# Side-chain substitutions in a minibinder against a bacterial response regulatory domain

The site on this bacterial response regulatory domain-containing protein is mostly helical and mixes nonpolar side chains with polar groups. A binder must cover the former without stripping water from the latter and leaving them unpaired. The starting design, a 66-residue minibinder, approaches with two helices.

Target: MIRERARETVLRKVLIADPKMALPDELSTFFQKRDITIIGVANMKETLLTLQKDAVDVMILGSSMLGEDCSLIPIVKGIQHSIPIIVCADVNSPELERCARQKGIFFYHIKSFGNQDLEMAIEGALQKSSRQ

Starting binder: PPSLYSDEKTLLRAFEVAHRVFRVLMRAAPAERRRRYGPGSRAGGSPLERAVRRLFRAMILAILLA

This is the structural model for those sequences.
């Protein structure tokens, strides 16, 4: 009996939209252990095209793609209403953090602080997104 | 190349205009009936809200394919 084949086809997807994180080496083991599919995009056009075609469970968004008003965040949420967004900032900027938080993100991560908090945030975001 | 940056800024402005239209239409959508029936039984919003979101997705796609 092949009931487990149906479970194997239901994979969680994480979109990584960050030209500076196109190959997250330190996270690959984390994703592989959880059977998470990673989609990497490096610009706004590819990001929005991907969101139109695929059900994405969590979005990791590099701060370089936000612009001054963080306007990509509400545009993404217009496409996928409930998608948890984790912003990964290249530098510590309280103004950028405030901007991103006002647009309703799941978590704000500063890359220089290491990956432990990021992995915890991804796990939390995936649980929020599961079965929703 | 500098032309790539110009293309991305032009695209972002177009998406922002589309999103402004989306916000205006969503503010006009009546939301009171959702509260009466509870959020758990009506995940995804009213039929009007879903239609406005479909329009927004179509506008974004049209810009992407232009």
């Amino acid at each position: 009996m092949i009931r487990e084949r149906a479970r194997e086809t239901v994979l969680r997807k994480v979109l990584i939209a960050d030209p500076k994180m196109a190959l997250p080496d330190e996270l690959s083991t984390f994703f592989q252990k959880r059977d998470i599919t990673i989609i990497g995009v490096a610009n706004m056009k590819e990001t929005l095209l991907t969101l139109q075609k695929d059900a994405v469970d969590v979005m990791i968004l590099g701060s370089s793609m936000l612009g001054e008003d963080c306007s990509l965040i509400p545009i993404v949420k217009g496409i996928q209403h409930s998608i948890p967004i984790i912003v990964c900032a290249d530098v510590n900027s309280p103004e950028l953090e405030r901007c991103a938080r006002q647009k309703g993100i799941f978590f704000y991560h500063i890359k220089s602080f290491g990956n432990q908090d990021l992995e915890m945030a991804i796990e939390g975001a995936l649980q929020k997104s599961s079965r929703q | 190349p500098p032309s790539l940056y110009s293309d991305e800024k032009t695209l972002l402005r177009a998406f922002e205009v589309a999103h402004r239209v989306f916000r205006v239409l969503m503010r006009a959508a009546p939301a009171e009936r959702r509260r009466r029936y509870g959020p758990g039984s009506r995940a995804g919003g009213s039929p009007l809200e879903r239609a406005v979101r479909r329009l927004f997705r179509a506008m974004i796609l049209a810009i992407l394919l232009a």

All structures and outcomes here are computed predictions, not laboratory measurements. Each variant is built on, and compared with, the working design, the best one so far. Substituted residues belong to the binder and their contact partners to the target.

## 1. Thr10Ser, Arg42Lys, Ala43Pro, Gly45Ser

Thr10 in helix 1 and the three loop residues make no steady target contact. The predicted outcome is a gain in binding, and all four substitutions enter the working design. Only Pro43 reaches the target, grazing His81, so contacts do not explain the gain.

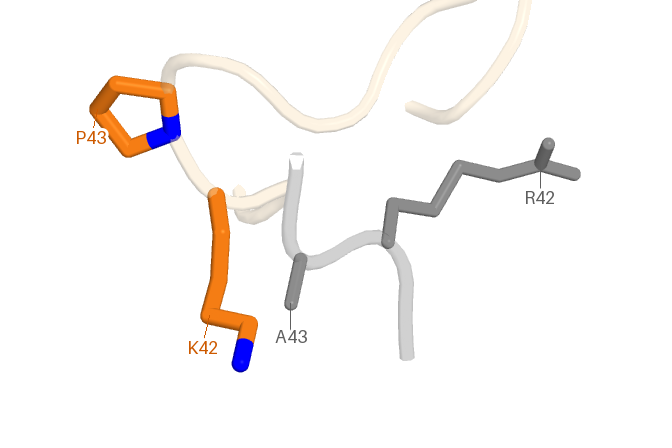
Ala43Pro and Arg42Lys, with old side chains gray and new ones orange; target residues, blue in other close-ups, are too distant to draw. These views use one predicted model apiece and draw its polar contacts as dashes; the text follows the consensus of the predictions, so the two can differ.

## 2. Ser6Gly, Phe15Leu, Val21Ile, Phe56Tyr

Ser6 and Val21 lack steady contacts. Phe15 in helix 1 rests on target Met44, Leu48 and Ile75, and Phe56 in helix 2 on Ile75, Gly78 and Ile79. The set is expected to improve binding and is carried forward. Leu15 keeps the same partners, Tyr56 hydrogen-bonds to the Ile75 backbone, and binder Leu11 and Leu64 gain contacts with Lys45. No single substitution can be credited.

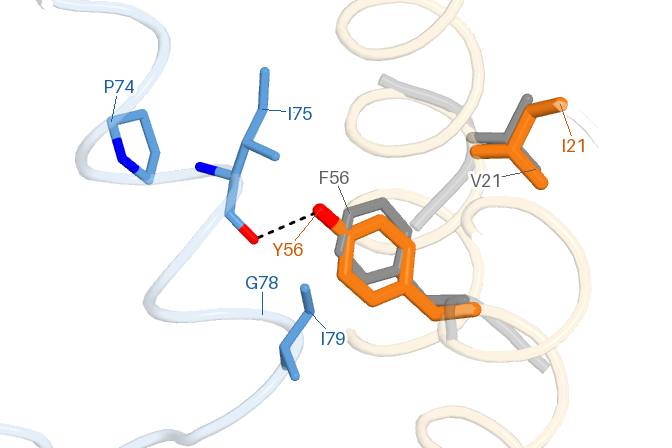
Phe56Tyr and Val21Ile, with target Pro74, Ile75, Gly78 and Ile79.

## 3. Leu15Phe, His19Arg, Phe22Ile, Arg53His

Leu15 covers the nonpolar patch around target Met44, His19 hydrogen-bonds to the Pro74 backbone, Phe22 lies on Gly78, and Arg53 bonds to the Lys77 and Gly78 backbone. In this variant, the modelled hold on the target is much weaker, with no reliable pose. Phe15 was accommodated earlier, so the other three changes are likelier causes.

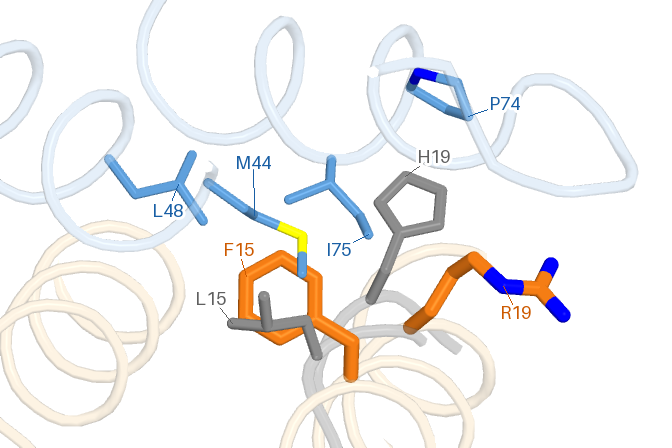
Leu15Phe and His19Arg overlaid on the earlier pose, with target Met44, Leu48, Pro74 and Ile75.

## 4. Glu16Gln, Arg57Ala, Ile60Val, Leu64Glu

Glu16 hydrogen-bonds to target Ser71, and Arg57 to Gln52 and Ile79. Ile60 makes only glancing contacts, while Leu64 sits against Lys45, Leu48 and Leu49. The predicted verdict is a severely impaired binder, with no dependable placement. Alanine cannot form side-chain hydrogen bonds, and Glu64 would put a charge against two leucines; either could contribute.

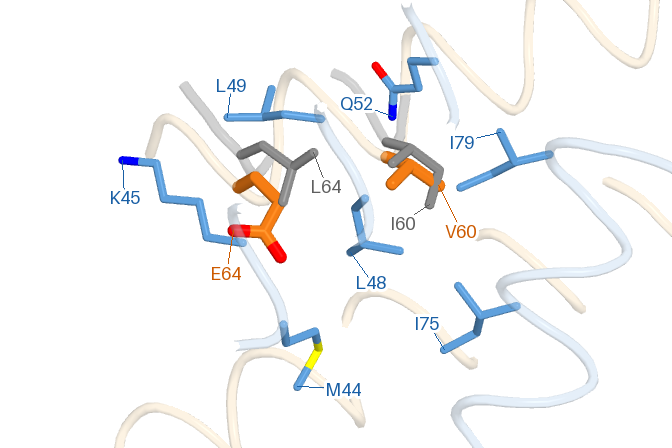
Leu64Glu and Ile60Val, with target Lys45, Leu48, Leu49 and Ile79.

## 5. Arg53Thr, Tyr56Ser, Ile60Val, Leu61Phe

Along helix 2, Arg53 and Tyr56 bond to the target backbone around Gly78, while Ile60 and Leu61 brush Gln52 and its neighbors. These substitutions should make binding much weaker, and no convincing pose emerges. Losing the ring that covers Gly78 and Ile79 is one plausible cause.

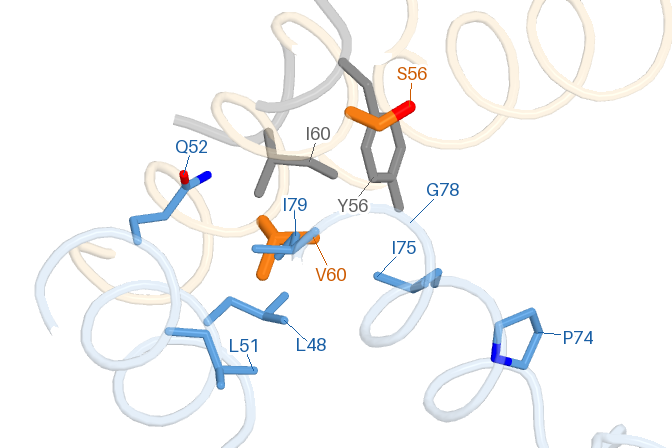
Tyr56Ser and Ile60Val overlaid on the earlier pose, with target Ile75, Gly78 and Ile79.

## 6. Pro30Glu, Tyr56Phe

Pro30 in helix 1 has no steady contact, and Tyr56 bonds to the target's Ile75 backbone. The predicted effect on binding is positive, and both substitutions are kept. Phe56 lies against Ile75 and Gly78, and binder Arg53 regains contact with His81. The hydroxyl appears dispensable, although replacing a proline could also help by steadying the helix.

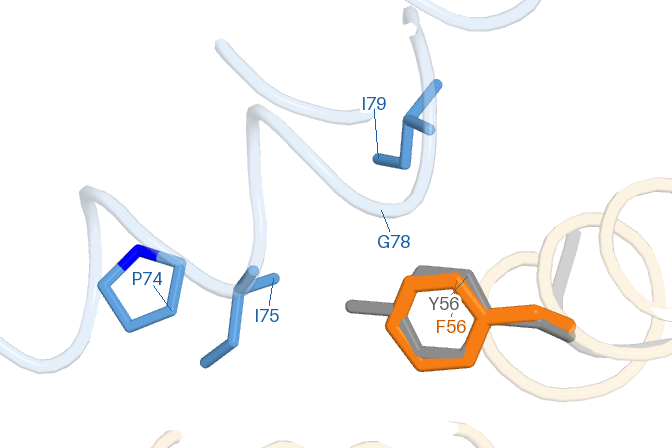
Tyr56Phe, with target Pro74, Ile75, Gly78 and Ile79.

## 7. Leu15Ile, Arg57His

Leu15 contacts target Met44 and Leu48, and Arg57 hydrogen-bonds to Gln52 and Ile79. The computed outcome is a loss of binding. Ile15 trades Met44 for Ile75, and His57 retains only Ile79. Altered branching at 15 and shorter reach at 57 may both loosen the fit.

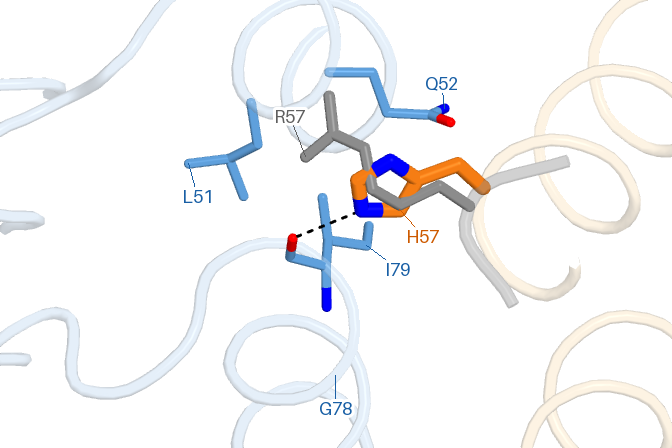
Arg57His, with target Gln52, Gly78 and Ile79.

## 8. Glu8Gln, Phe22Asn, Arg53Leu, Leu64Trp

Glu8 in helix 1 bonds to the target's Met44 backbone, Phe22 and Arg53 meet Gly78, and Leu64 rests on Lys45, Leu48 and Leu49. The combination is expected to weaken binding sharply, and its position on the target is uncertain. Asparagine may leave Gly78 uncovered, and tryptophan may crowd the space that leucine fills.

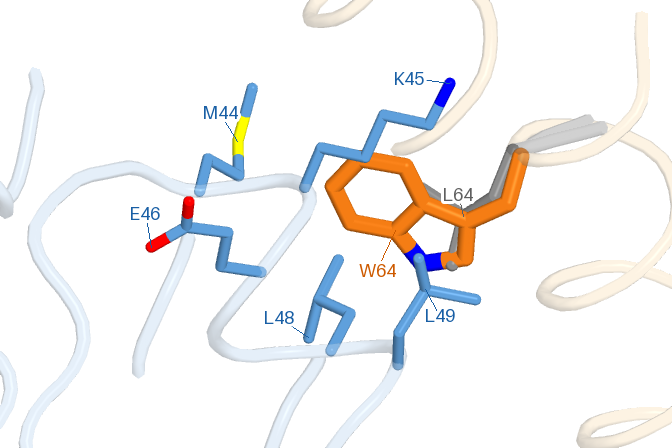
Leu64Trp overlaid on the earlier pose, with target Lys45, Leu48 and Leu49.

## 9. Lys42Arg, Arg57Pro, Ile60Leu, Leu61Met

Lys42 has no steady partner, Arg57 bridges target Gln52 and Ile79, and Ile60 and Leu61 touch only lightly. The variant's predicted hold is weaker. Leu60 now meets Ile79, and Met61 meets Leu49 and Gln52, but Pro57 only grazes Gln52, and binder Phe22 and Arg53 lose interactions at Gly78. Proline lacks a backbone NH and may distort helix 2.

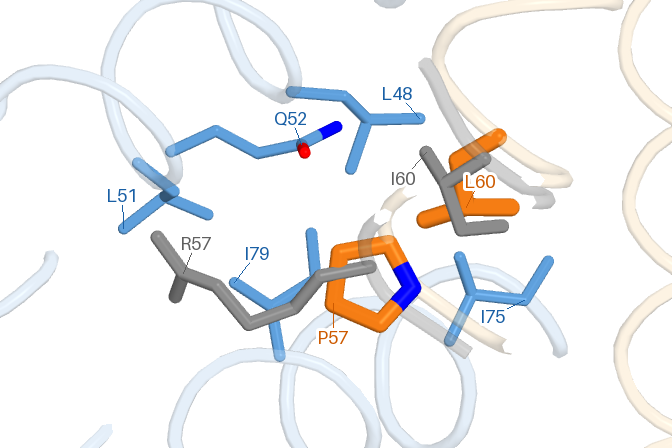
Arg57Pro and Ile60Leu, with target Leu48, Gln52 and Ile79.

## 10. His19Ser, Arg53Lys, Phe56Met, Leu64Tyr

His19, Arg53 and Phe56 engage the target between Pro74 and His81, and Leu64 covers Leu48 and Leu49. The modelled verdict is a greatly impaired binder. The pose shifts: Ser19 and Lys53 lack their predecessors' hydrogen bonds, Met56 moves to Gln52 and Ile79, and Tyr64 keeps only Lys45. A new salt bridge from binder Lys9 to target Glu68 apparently cannot compensate.

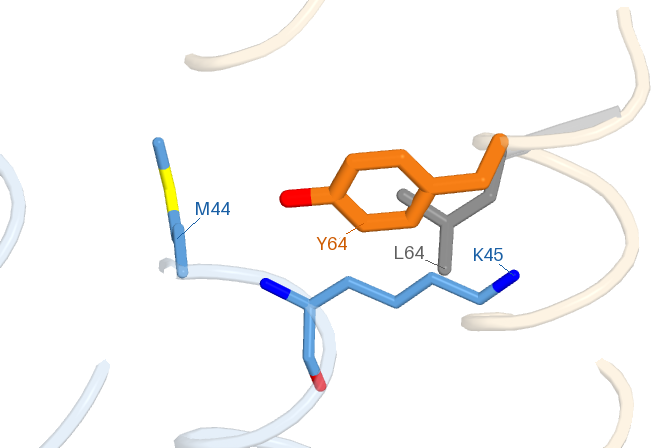
Leu64Tyr, with the old binder overlaid on the new pose beside target Met44 and Lys45.

## 11. Leu12Phe, Arg53Gln

Leu12 in helix 1 touches target Met44, and Arg53 bonds to the Lys77 and Gly78 backbone and rests on His81. This pair should make binding weaker. Phe12 adds contacts with Gly67, Ser71 and Leu72, while Gln53 bonds to the Gly78 and Ile79 backbone. The contacts do not clearly account for the decline.

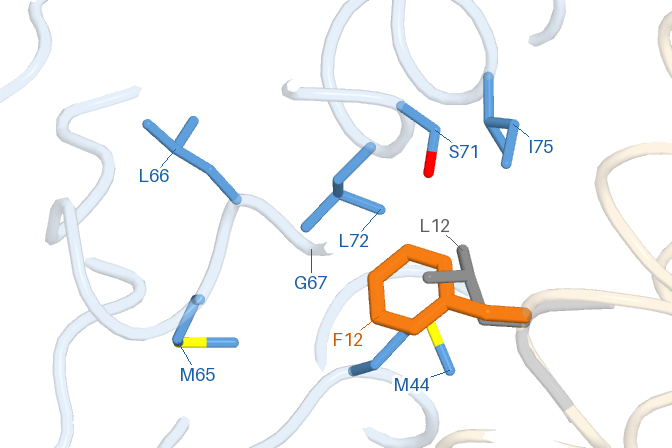
Leu12Phe, with target Met44, Gly67, Ser71 and Leu72.

## 12. Glu8Leu, Arg53Tyr, Arg57Leu, Ile60Gln

Glu8 and both arginines hydrogen-bond to the target backbone, while Ile60 skims Leu48, Gln52, Ile75 and Ile79. The predicted effect is strongly negative, with no trustworthy pose. The leucines cannot replace those side-chain bonds, and Gln60 brings an amide to a mostly nonpolar surface, so several causes are possible.

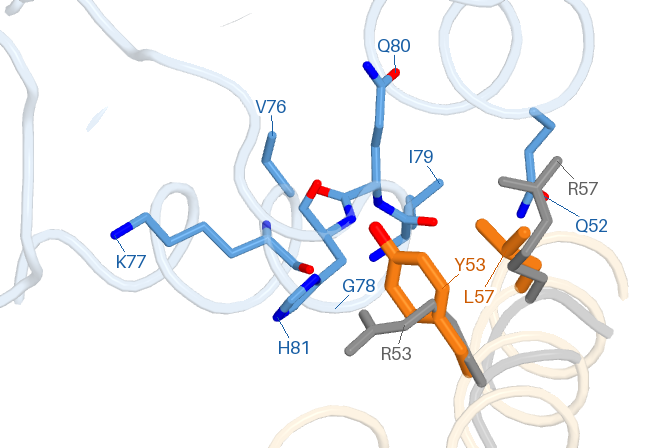
Arg53Tyr and Arg57Leu overlaid on the earlier pose, with target Gln52, Lys77, Gly78, Ile79 and His81.

## 13. His19Thr, Arg57Trp, Ile60Phe, Leu61Trp

His19 bonds to the target's Pro74 backbone, Arg57 holds Gln52 and Ile79, and Ile60 and Leu61 sit loosely nearby. The computed outcome is a large loss of binding, without a credible pose. Three clustered aromatic side chains may overfill the space around Gln52, and threonine may fall short of Pro74.

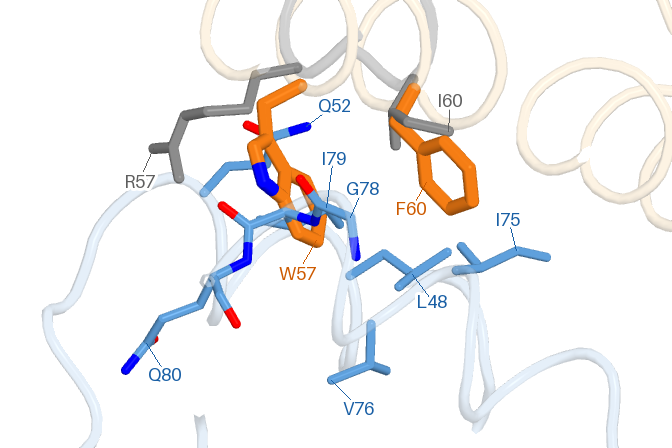
Arg57Trp and Ile60Phe overlaid on the earlier pose, with target Leu48, Gln52, Ile75 and Ile79.

## 14. Leu15Lys, Arg53Gly, Arg57Gly, Leu61Lys

Leu15 covers target Met44 and Leu48, the arginines bond around Gly78 and Ile79, and Leu61 brushes Leu49 and Gln52. These changes are expected to weaken binding greatly. In a different pose, Lys15 has no steady partner, the glycines make only faint contact, and Lys61 bonds to Gln52. Charge probably suits the nonpolar patch poorly, and glycines may destabilize helix 2.

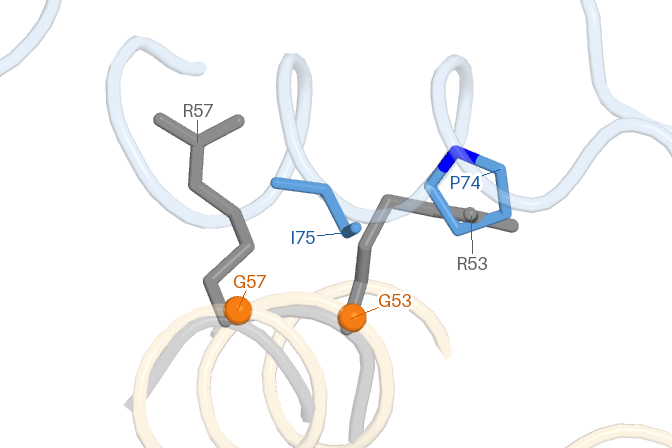
Arg53Gly and Arg57Gly, with the old binder overlaid on the new pose beside target Pro74 and Ile75.

## 15. Leu15Gln, Pro43Asn

Leu15 rests on target Met44 and Leu48, and loop residue Pro43 grazes His81. The variant's modelled hold is much weaker. Asn43 keeps that light touch, but Gln15 loses Met44. A polar amide on a nonpolar patch is the likelier cause, though a more flexible loop cannot be excluded.

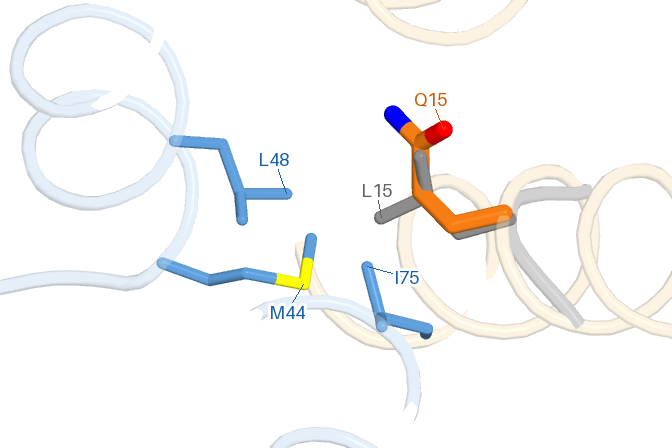
Leu15Gln, with target Met44, Leu48 and Ile75.

## 16. Phe22Gly, Lys42Arg, Arg53Gln, Leu61Ile

Phe22 and Arg53 both meet target Gly78, Lys42 has no steady contact, and Leu61 skims Leu49 and Gln52. The predicted verdict is a heavily impaired binder. Gly22 loses contact, Gln53 bonds only to Gly78, and Ile61 rests on Gln52. Because Gly78 has no side chain, a ring can lie close against it, and removing that cover may be costly.

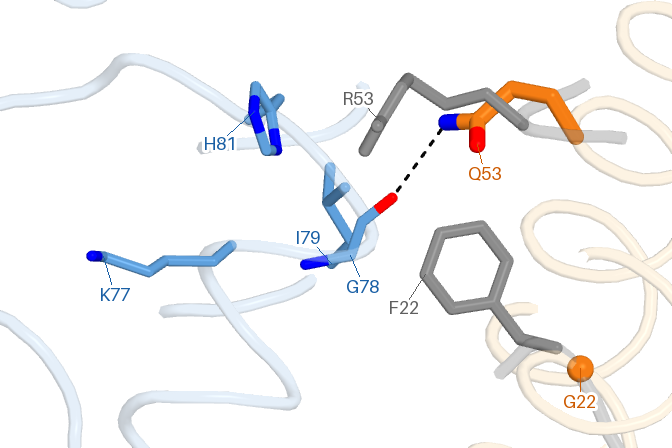
Arg53Gln and Phe22Gly, with target Lys77, Gly78, Ile79 and His81.

## 17. Arg53Val, Leu61Ile

Arg53 bonds to the target's Lys77 and Gly78 backbone, and Leu61 lightly touches Leu49 and Gln52. The pair should leave binding about the same, and it is not adopted. Val53 only grazes Gly78 and Ile79, while Ile61 settles on Gln52 and binder Arg57 gains a hydrogen bond to it. Either Arg53's bonds contribute little, or these gains offset their loss.

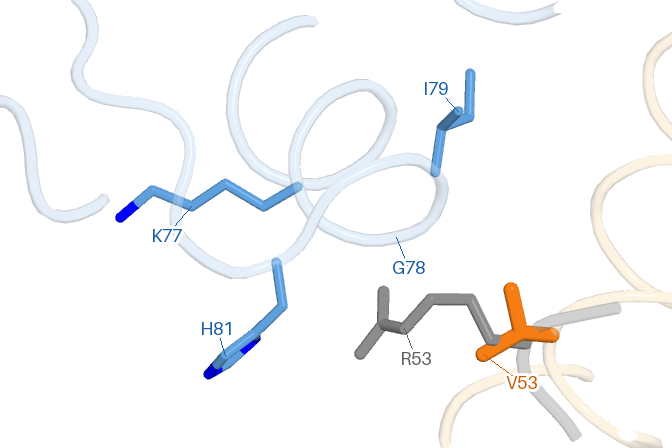
Arg53Val, with target Lys77, Gly78, Ile79 and His81.

## The final design and what the target favors

Variant 6 is the best overall, with a confidently modelled interface and predicted binding far better than the starting design's. It carries Ser6Gly, Thr10Ser, Phe15Leu, Val21Ile, Pro30Glu, Arg42Lys, Ala43Pro and Gly45Ser.

Final binder: PPSLYGDEKSLLRALEVAHRIFRVLMRAAEAERRRRYGPGSKPGSSPLERAVRRLFRAMILAILLA

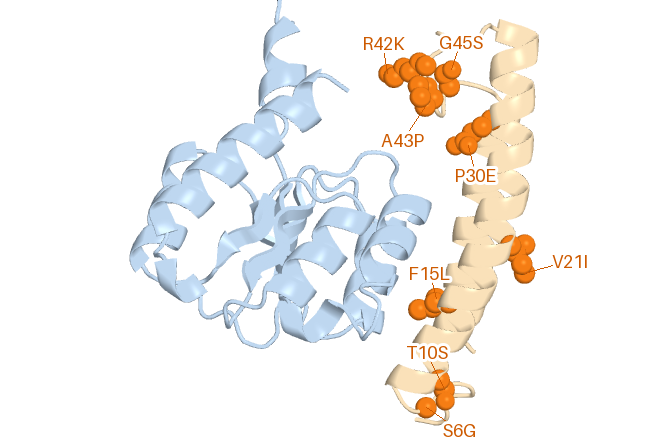
The final complex, with the target pale blue, the binder pale orange and side chains that differ from the start as orange spheres.

The predictions favor nonpolar cover for target Met44, Leu48 and Leu49, supplied by leucines at binder positions 11, 12, 15 and 64, and aromatic rings at 22 and 56 against Gly78. Around these, binder Glu8, His19 and Arg57 hydrogen-bond to the target backbone, and Glu16 pairs with Ser71. Every variant replacing His19, Phe22, Arg57 or Leu64 fares worse, whereas Arg53 can give way to valine, at least alongside Ile61.

The predictions disfavor polar or charged residues at 15, small ones at 22 and 56, charge or extra bulk at 64, crowded aromatics near target Gln52, and proline or glycine within helix 2. Because every variant combines substitutions, these preferences remain inferences.